# Refining a minibinder against SpoVG

The starting design was an 88-residue helical minibinder set against the strands and loops of SpoVG, a putative septation protein from bacteria. Every structure and outcome here was computed, and none comes from a binding measurement.

Target: MEITEIRIHLRNEERLKAFATVTFDNTFVVHNMKIVNGNKGLIVCMPSRKIKDGTYKDIAHPITNEFRSKLENAVIKEYEKALKEQGSSAAAQKK

Starting design: SLLLRRLLRRMFRRVLRNVYAKFRRIGMRISYRKVRRKMSDLEQLVRRRFGGISEEEFERDEDEIENEMYNMIFEEFLRNNLFVDDDQ

Modelled complex:
Amino acid sequence: MEITEIRIHLRNEERLKAFATVTFDNTFVVHNMKIVNGNKGLIVCMPSRKIKDGTYKDIAHPITNEFRSKLENAVIKEYEKALKEQGSSAAAQKK
Amino acid sequence: SLLLRRLLRRMFRRVLRNVYAKFRRIGMRISYRKVRRKMSDLEQLVRRRFGGISEEEFERDEDEIENEMYNMIFEEFLRNNLFVDDDQ
């Protein structure tokens, strides 16, 4: 399973840094992933929904630790790239 | 209506417990002092967003309303930084 596209929508708040949309194998997409500044660094949150027992569970998520690390690292890397590009664009627009 | 207000308050309390559980699971410690200071604002946000729906709409769309309320409150916790401050 290949991560084929990551779209970052920056929020630039203290805690909520961005939303992410990730496409797998050019065929399957997951929306509403969140990049959050936690106490120990950045956290990638999967989309969640209420289930029958009244609790909330991730409705899309990695099922292996290896793929979880691959996905989280790829999302964070793309976030950092988007942040750097935003800074470059803002600097170019200054007088 | 009074019935809708009571239903929304019950839903909000349930949502709040689930939001606490979510932040605990991802390792973010909630500041109950900060939440207490914002409670009136959170309740007002719920009333402003959902107070205009009908009782029929509430019954029909309850799960969707609860999911929207959960996401809205989750993001408000982040936006207002309702967590214990990080050590410097």
């Amino acid at each position: 399973m290949e991560i084929t596209e990551i779209r970052i929508h920056l929020r630039n708040e203290e805690r909520l840094k961005a939303f992410a949309t990730v496409t797998f194998d050019n065929t399957f997409v997951v929306h509403n992933m969140k990049i959050v500044n936690g106490n120990k660094g950045l956290i990638v949150c999967m989309p969640s929904r209420k289930i029958k027992d009244g609790t909330y569970k991730d409705i899309a998520h990695p099922i292996t630790n290896e793929f979880r690390s691959k996905l989280e690292n790829a999302v964070i890397k793309e976030y950092e790239k988007a942040l750097k590009e935003q800074g470059s664009s803002a600097a170019a627009q200054k007088k | 209506s009074l019935l809708l207000r009571r239903l929304l308050r019950r839903m909000f309390r349930r949502v709040l417990r689930n939001v606490y559980a979510k932040f605990r699971r991802i390792g973010m410690r909630i500041s109950y002092r900060k939440v207490r200071r914002k409670m009136s604002d959170l309740e007002q946000l719920v009333r402003r967003r959902f107070g205009g729906i009908s009782e029929e709409e509430f019954e029909r769309d309850e799960d969707e309303i609860e999911n929207e309320m959960y996401n809205m409150i989750f993001e408000e916790f982040l936006r207002n930084n309702l967590f214990v401050d990080d050590d410097q």

Binder helices 1 and 3 made most of the contacts. Their Asn18 and Tyr70 rested on target Tyr56, while Lys22 and Glu66 formed salt bridges with target Asp58 and Lys50, respectively. Elsewhere, binder Met28, Leu78, Asn81 and Phe83 gathered around target Arg15. Each round mutated the best binder so far, called the working design.

## Round 1

Arginine 25 to aspartate came with asparagine 67 to tyrosine. Arg25, in helix 1, had grazed target Tyr56, and Asn67, in helix 3, had leaned on target Arg49. The calculation disfavored the pair and could not place the binder reliably, leaving open whether reversed charge or added bulk was responsible.

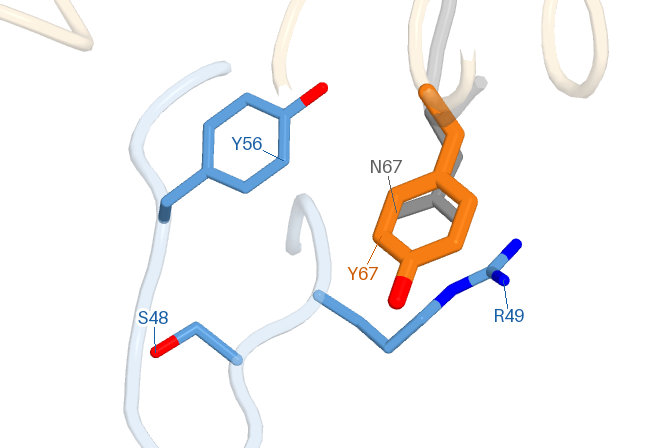
Asparagine 67 to tyrosine, with the old side chain gray, the new one orange, and target Ser48, Arg49 and Tyr56 blue. These views use one predicted model apiece and draw its polar contacts as dashes; the text goes by what most predictions agree on, which may be fewer bonds.

## Round 2

Helix 3 received leucine 78 to tyrosine and arginine 79 to lysine. Leu78 had nestled among target Arg15, Leu16 and Val36, while Arg79 had paired with target Glu13. This was predicted to be very harmful, and no dependable pose emerged. Tyrosine may have been too large for the leucine's niche.

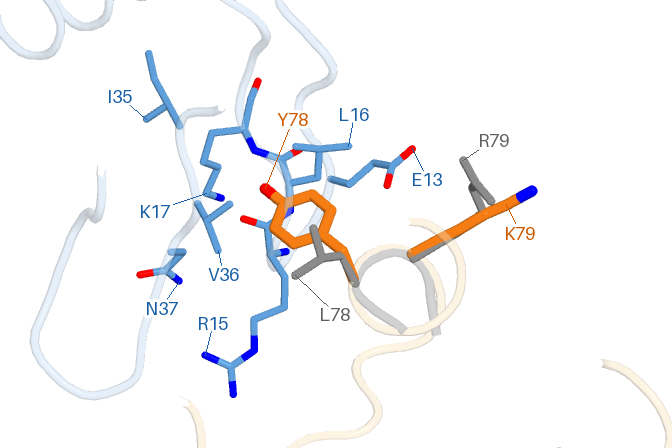
Leucine 78 to tyrosine and arginine 79 to lysine, overlaid on the earlier pose near target Glu13, Arg15, Leu16 and Val36.

## Round 3

Arginine 25 to asparagine and tyrosine 70 to serine altered two neighbors of target Tyr56, the arginine only just touching it. The variant came out behind in the prediction. Its placement was uncertain, so either loss could have mattered.

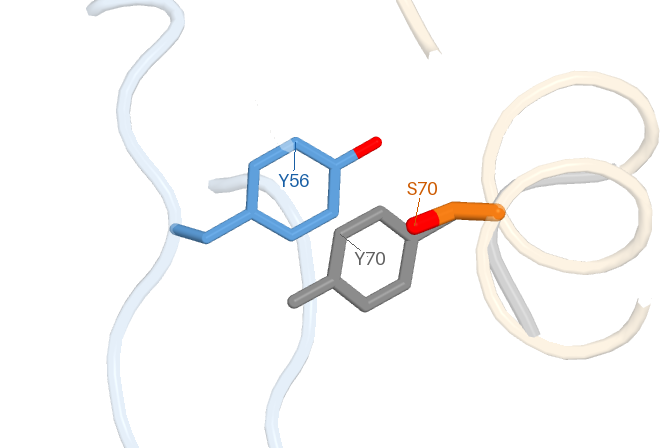
Tyrosine 70 to serine beside target Tyr56.

## Round 4

Arginine 29 to glutamine changed a loop residue that brushed target Asn39, and aspartate 63 to histidine changed a helix 3 residue with no regular partner. The modelled interface deteriorated and the pose became unclear, which such sparse contacts did not explain.

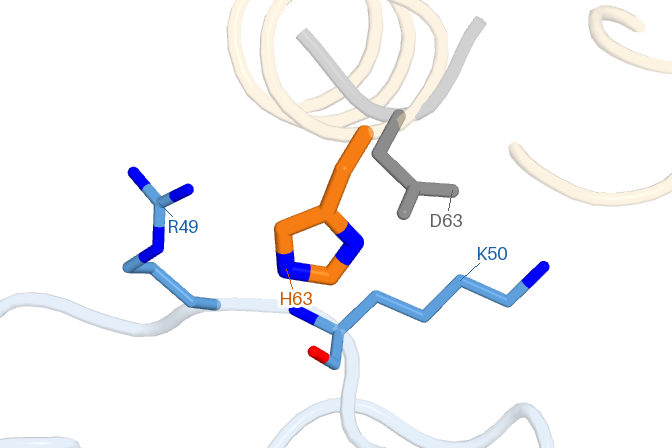
Aspartate 63 to histidine near target Arg49 and Lys50.

## Round 5

Arginine 25 to alanine and asparagine 67 to isoleucine revisited the positions beside target Tyr56 and Arg49. The calculation strongly disfavored them. No trustworthy pose remained, and together with round 1 this suggested that at least one original side chain was valuable.

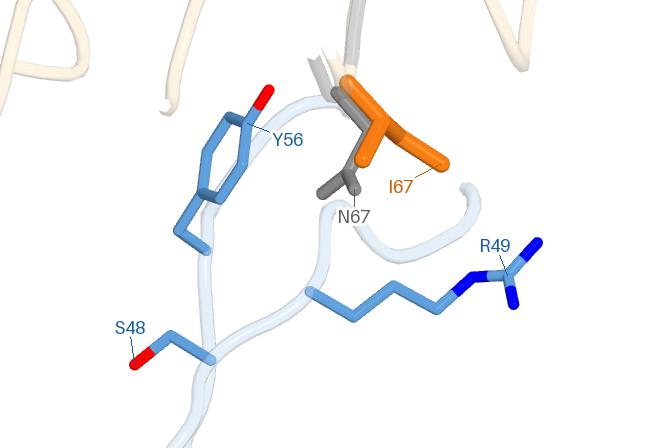
Asparagine 67 to isoleucine near target Ser48, Arg49 and Tyr56.

## Round 6

Lysine 22 to alanine and tyrosine 70 to serine replaced partners of target Asp58 and Tyr56, respectively. The pair was predicted to be harmless but brought no gain, so it was not kept. Ala22 lost the salt bridge, while Ser70 touched and hydrogen-bonded to target Tyr56. That tolerance hinted that losing Arg25 had been the problem in round 3.

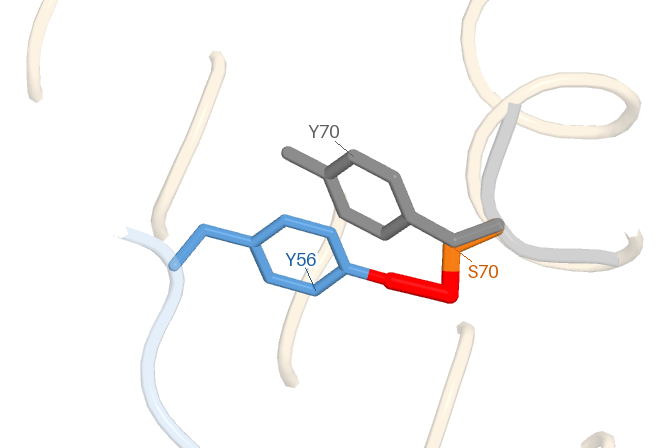
Tyrosine 70 to serine with target Tyr56.

## Round 7

Tyrosine 70 to tryptophan changed the ring against target Tyr56. Arginine 79 to histidine replaced a residue that paired with target Glu13 but lay near the like-charged target Arg11. The modelled interface improved, and this became the working design.

Trp70 reached target Ser48 as well as Tyr56, and His79 lay against target Glu13 with a hydrogen bond. Broader packing, reduced repulsion or both may have helped.

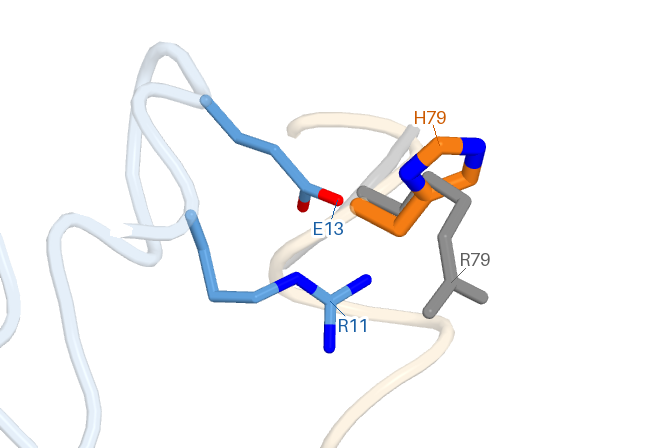
Arginine 79 to histidine beside target Arg11 and Glu13.

## Round 8

Asparagine 18 to histidine and tryptophan 70 to phenylalanine changed two residues resting on target Tyr56. The prediction came out about level, and the working design stayed. Both kept that contact, with His18 adding a hydrogen bond to the target Gly54 backbone and Phe70 losing target Ser48. Gains and losses may have cancelled.

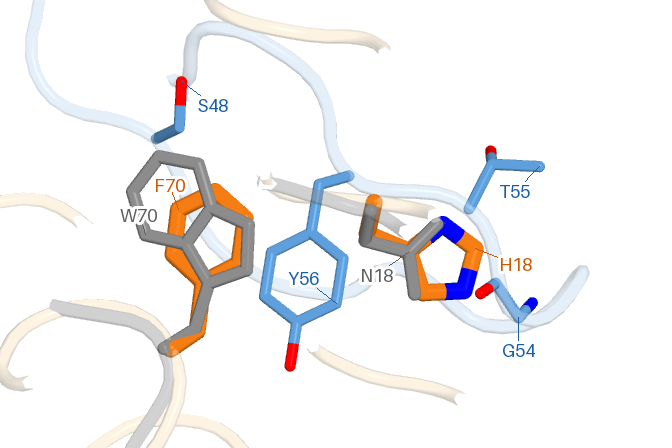
Asparagine 18 to histidine and tryptophan 70 to phenylalanine near target Ser48, Gly54 and Tyr56.

## Round 9

This round combined lysine 22 to glutamine, asparagine 67 to glutamate, phenylalanine 83 to glutamine and aspartate 86 to tyrosine. Lys22 had paired with target Asp58, Asn67 had contacted target Arg49 and the Lys50 backbone, and both loop residues had engaged target Arg15. The variant fell far behind in the prediction. It had no reliable pose, perhaps because several patches were disturbed together.

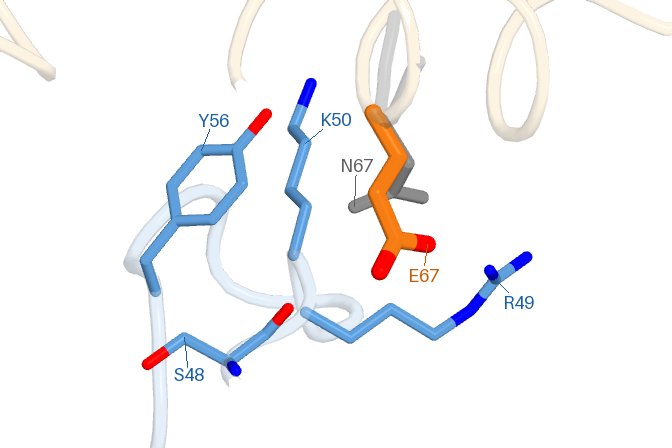
Asparagine 67 to glutamate, overlaid on the earlier pose near target Arg49 and Lys50.

## Round 10

Asparagine 18 to histidine, beside target Tyr56, came with arginine 48 to glutamate, at a helix 2 position without lasting target contact. The calculation was indifferent, and neither was kept. His18 again bonded to the target Gly54 backbone, apparently adding little, while binder Glu48 stayed uninvolved.

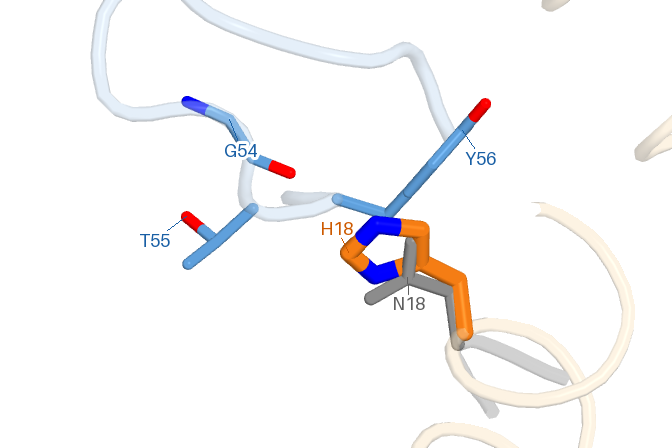
Asparagine 18 to histidine near target Gly54, Thr55 and Tyr56.

## Round 11

Tryptophan 70 to tyrosine and histidine 79 to arginine reverted residues touching target Ser48, Tyr56 and Glu13. Serine 31 to aspartate and arginine 48 to glutamate changed two that lacked steady partners. The set was predicted to be harmful. Tyr70 missed target Ser48 and Arg79 only skimmed target Glu13, so undoing round 7 was a plausible cause.

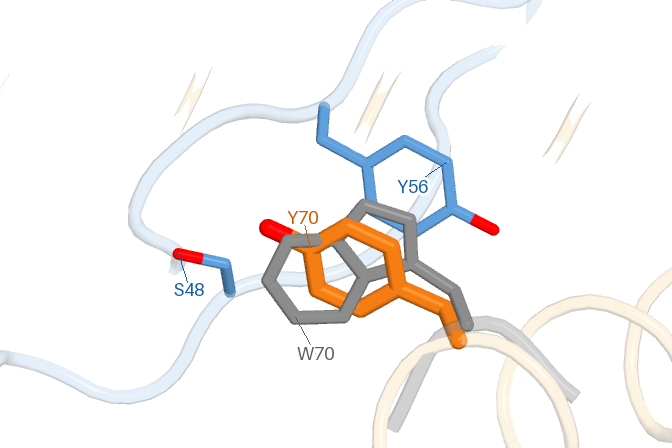
Tryptophan 70 to tyrosine beside target Ser48 and Tyr56.

## Round 12

Arginine 29 to alanine accompanied asparagine 71 to methionine. Arg29 had lightly touched target Asn39, and Asn71, in helix 3, had grazed target Lys34 and Ser48. The pair was disfavored by the calculation. Ala29 kept its faint contact and Met71 found no partner, changes too small to explain the result.

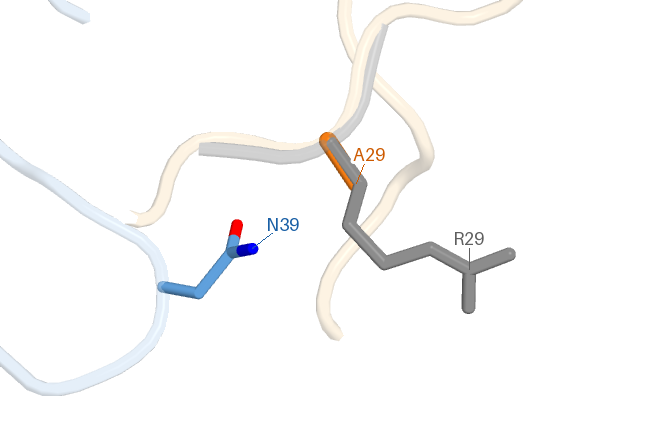
Arginine 29 to alanine beside target Asn39.

## Round 13

Glutamate 66 to methionine replaced the charged partner of target Lys50, while asparagine 71 to serine shortened the residue near target Lys34 and Ser48. The modelled interface deteriorated. Ser71 made no lasting contact, and Met66 still lay against target Lys50 but could not offset its charge. That probably cost something, although binder Asp63 took up a salt bridge there.

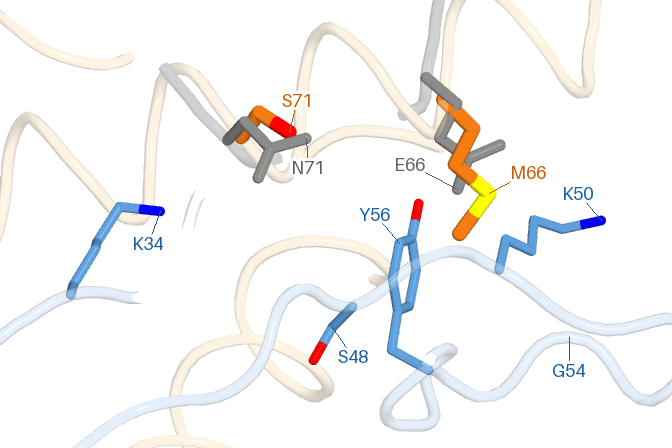
Glutamate 66 to methionine and asparagine 71 to serine near target Lys34, Ser48, Lys50 and Tyr56.

## Round 14

Tryptophan 70 to proline and phenylalanine 83 to valine replaced aromatic residues, the first against target Ser48 and Tyr56, the second against target Arg15. The variant came out far behind in the prediction, without a credible pose. Proline lacks a backbone amide hydrogen and may have disrupted helix 3 in a way that serine had not.

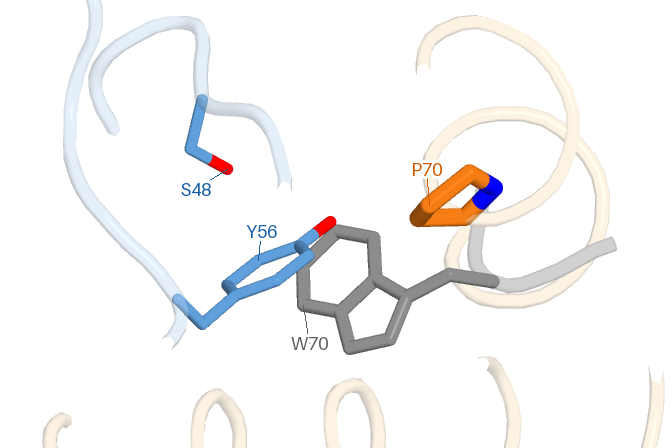
Tryptophan 70 to proline beside target Ser48 and Tyr56.

## Round 15

Asparagine 18 to methionine, against target Tyr56, was paired with asparagine 67 to glutamate. Asn67 had touched target Arg49 and hydrogen-bonded to the target Lys50 backbone. The combination was predicted to be very harmful.

Met18 covered target Gly54 and Tyr56. Glu67 gained a salt bridge with target Arg49 but lost the backbone bond, and binder Trp70 and Glu75 lost packing contacts. The new charge pair was seemingly a poor substitute for asparagine's fit, though Met18 may also have contributed.

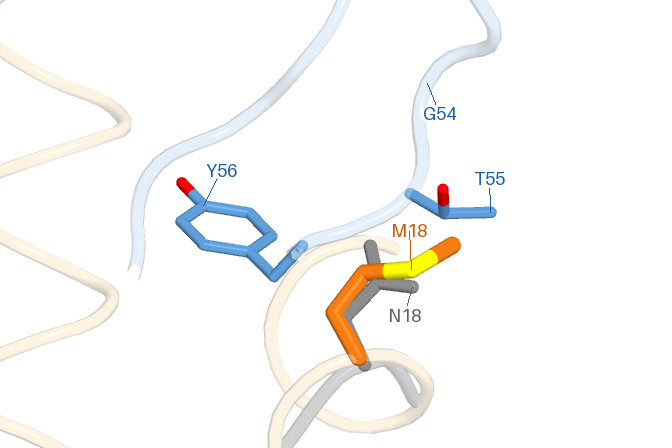
Asparagine 18 to methionine near target Gly54, Thr55 and Tyr56.

## Round 16

The mutations were glutamate 66 to isoleucine, leucine 78 to alanine, valine 84 to isoleucine and glutamine 88 to valine. Glu66 had paired with target Lys50, and Leu78 had sat among target Arg15, Leu16 and Val36. In the tail, Val84's backbone had bonded to target Arg15, while Gln88 had no fixed partner. The calculation heavily disfavored the set and left its placement unresolved. Lost leucine packing and the missing salt bridge were likely contributors.

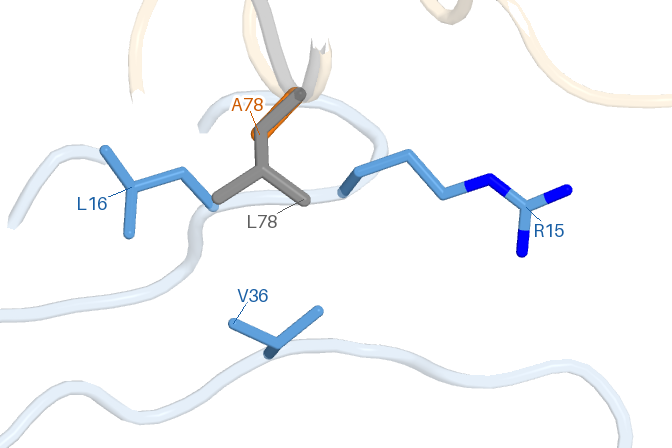
Leucine 78 to alanine among target Arg15, Leu16 and Val36.

## Round 17

Asparagine 18 to histidine, next to target Tyr56, joined asparagine 81 to aspartate, at a loop position that hydrogen-bonded to target Glu14 and Arg15. This came out behind in the prediction. His18 made its usual backbone bond, while Asp81 paired with target Arg15 but brought negative charge near target Glu14. Since His18 had been tolerated before, that repulsion was the likelier cause.

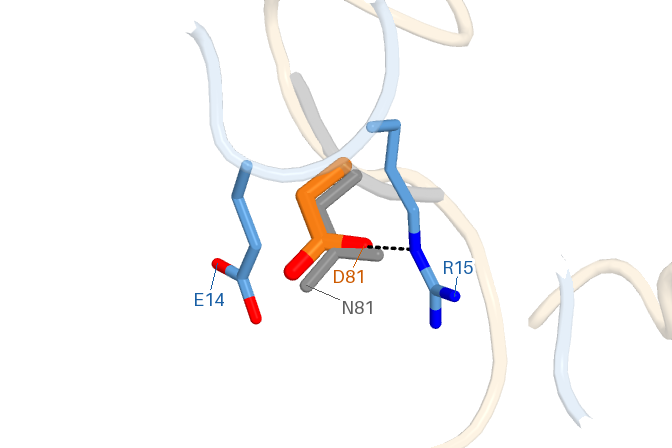
Asparagine 81 to aspartate beside target Glu14 and Arg15.

## Round 18

Asparagine 18 to histidine, again beside target Tyr56, came with glutamate 75 to isoleucine in helix 3. Glu75 had pressed against target Phe19 and Lys34. The pair was predicted to be helpful, and both entered the working design.

His18 bonded to the target Gly54 backbone, and Ile75 touched target Leu16 as well as Phe19 and Lys34. Earlier His18 variants had brought no gain, suggesting that the benefit came from matching a hydrophobic side chain to a largely nonpolar patch.

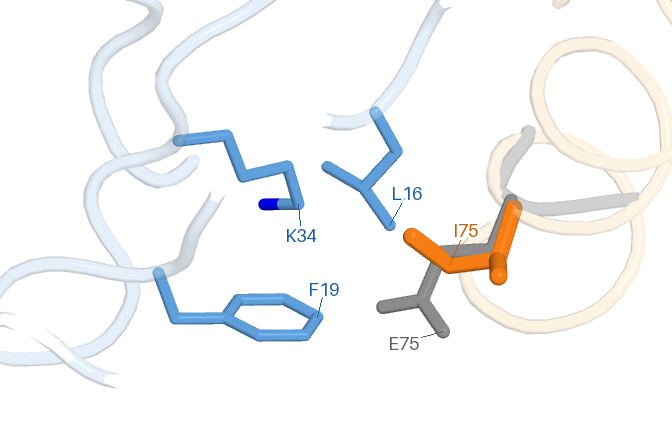
Glutamate 75 to isoleucine among target Leu16, Phe19 and Lys34.

## Round 19

This round combined valine 19 to alanine in helix 1 with tryptophan 70 to phenylalanine, asparagine 71 to glutamate and phenylalanine 77 to methionine in helix 3. Only Trp70 had held steady contacts, with target Ser48 and Tyr56. The calculation favored the set, and all four were kept.

Glu71 formed a salt bridge with target Lys34, Phe70 retained target Tyr56, and Ala19 and Met77 had no regular target partners. Binder Lys22 engaged target Ser48 and the Met46 backbone, while binder Arg25 paired with target Asp58. Similar rearrangements had brought no gain in round 8, making Glu71 a plausible but unisolated contributor.

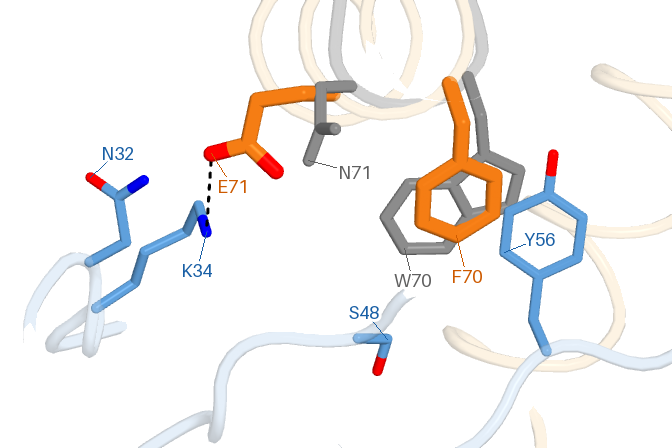
Tryptophan 70 to phenylalanine and asparagine 71 to glutamate near target Asn32, Lys34, Ser48 and Tyr56.

## The final design

Round 19 gave the best design, far ahead of the start in the prediction. It carried His18, Ala19, Phe70, Glu71, Ile75, Met77 and His79 as new residues.

Final design: SLLLRRLLRRMFRRVLRHAYAKFRRIGMRISYRKVRRKMSDLEQLVRRRFGGISEEEFERDEDEIENEMFEMIFIEMLHNNLFVDDDQ

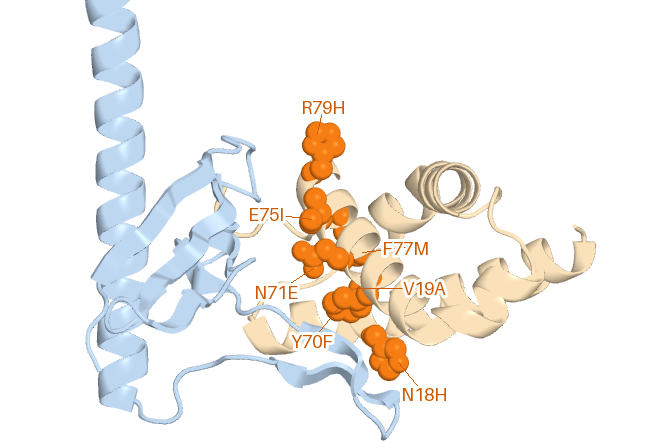
The final complex, with the target pale blue, the binder pale orange and side chains that differ from the start as orange spheres.

## What SpoVG wants from a binder

The predictions favored hydrophobic side chains at binder positions 75 and 78, with isoleucine against target Phe19 and Lys34 and leucine among target Arg15, Leu16 and Val36. Binder Met28 and Phe74 extended this packing but were never varied. Around target Tyr56, the best model used histidine at binder position 18 and an aromatic ring at 70, although serine there was tolerated in one pairing.

The favored polar arrangement put binder glutamates 66 and 71 opposite target Lys50 and Lys34, and binder Arg25 opposite target Asp58. Elsewhere it used hydrogen-bonding side chains: binder Asn67 at the target Lys50 backbone, His79 at target Glu13, and Asn81 at target Glu14 and Arg15.

Because mutations always came in groups, the warnings are inferences. The predictions argued against proline in helix 3, much larger or smaller residues at binder position 78, and replacing binder Arg25, Arg29, Glu66 or Asn67. They also disfavored variants that gained a salt bridge by giving up a backbone hydrogen bond or by placing an acid beside target Glu14.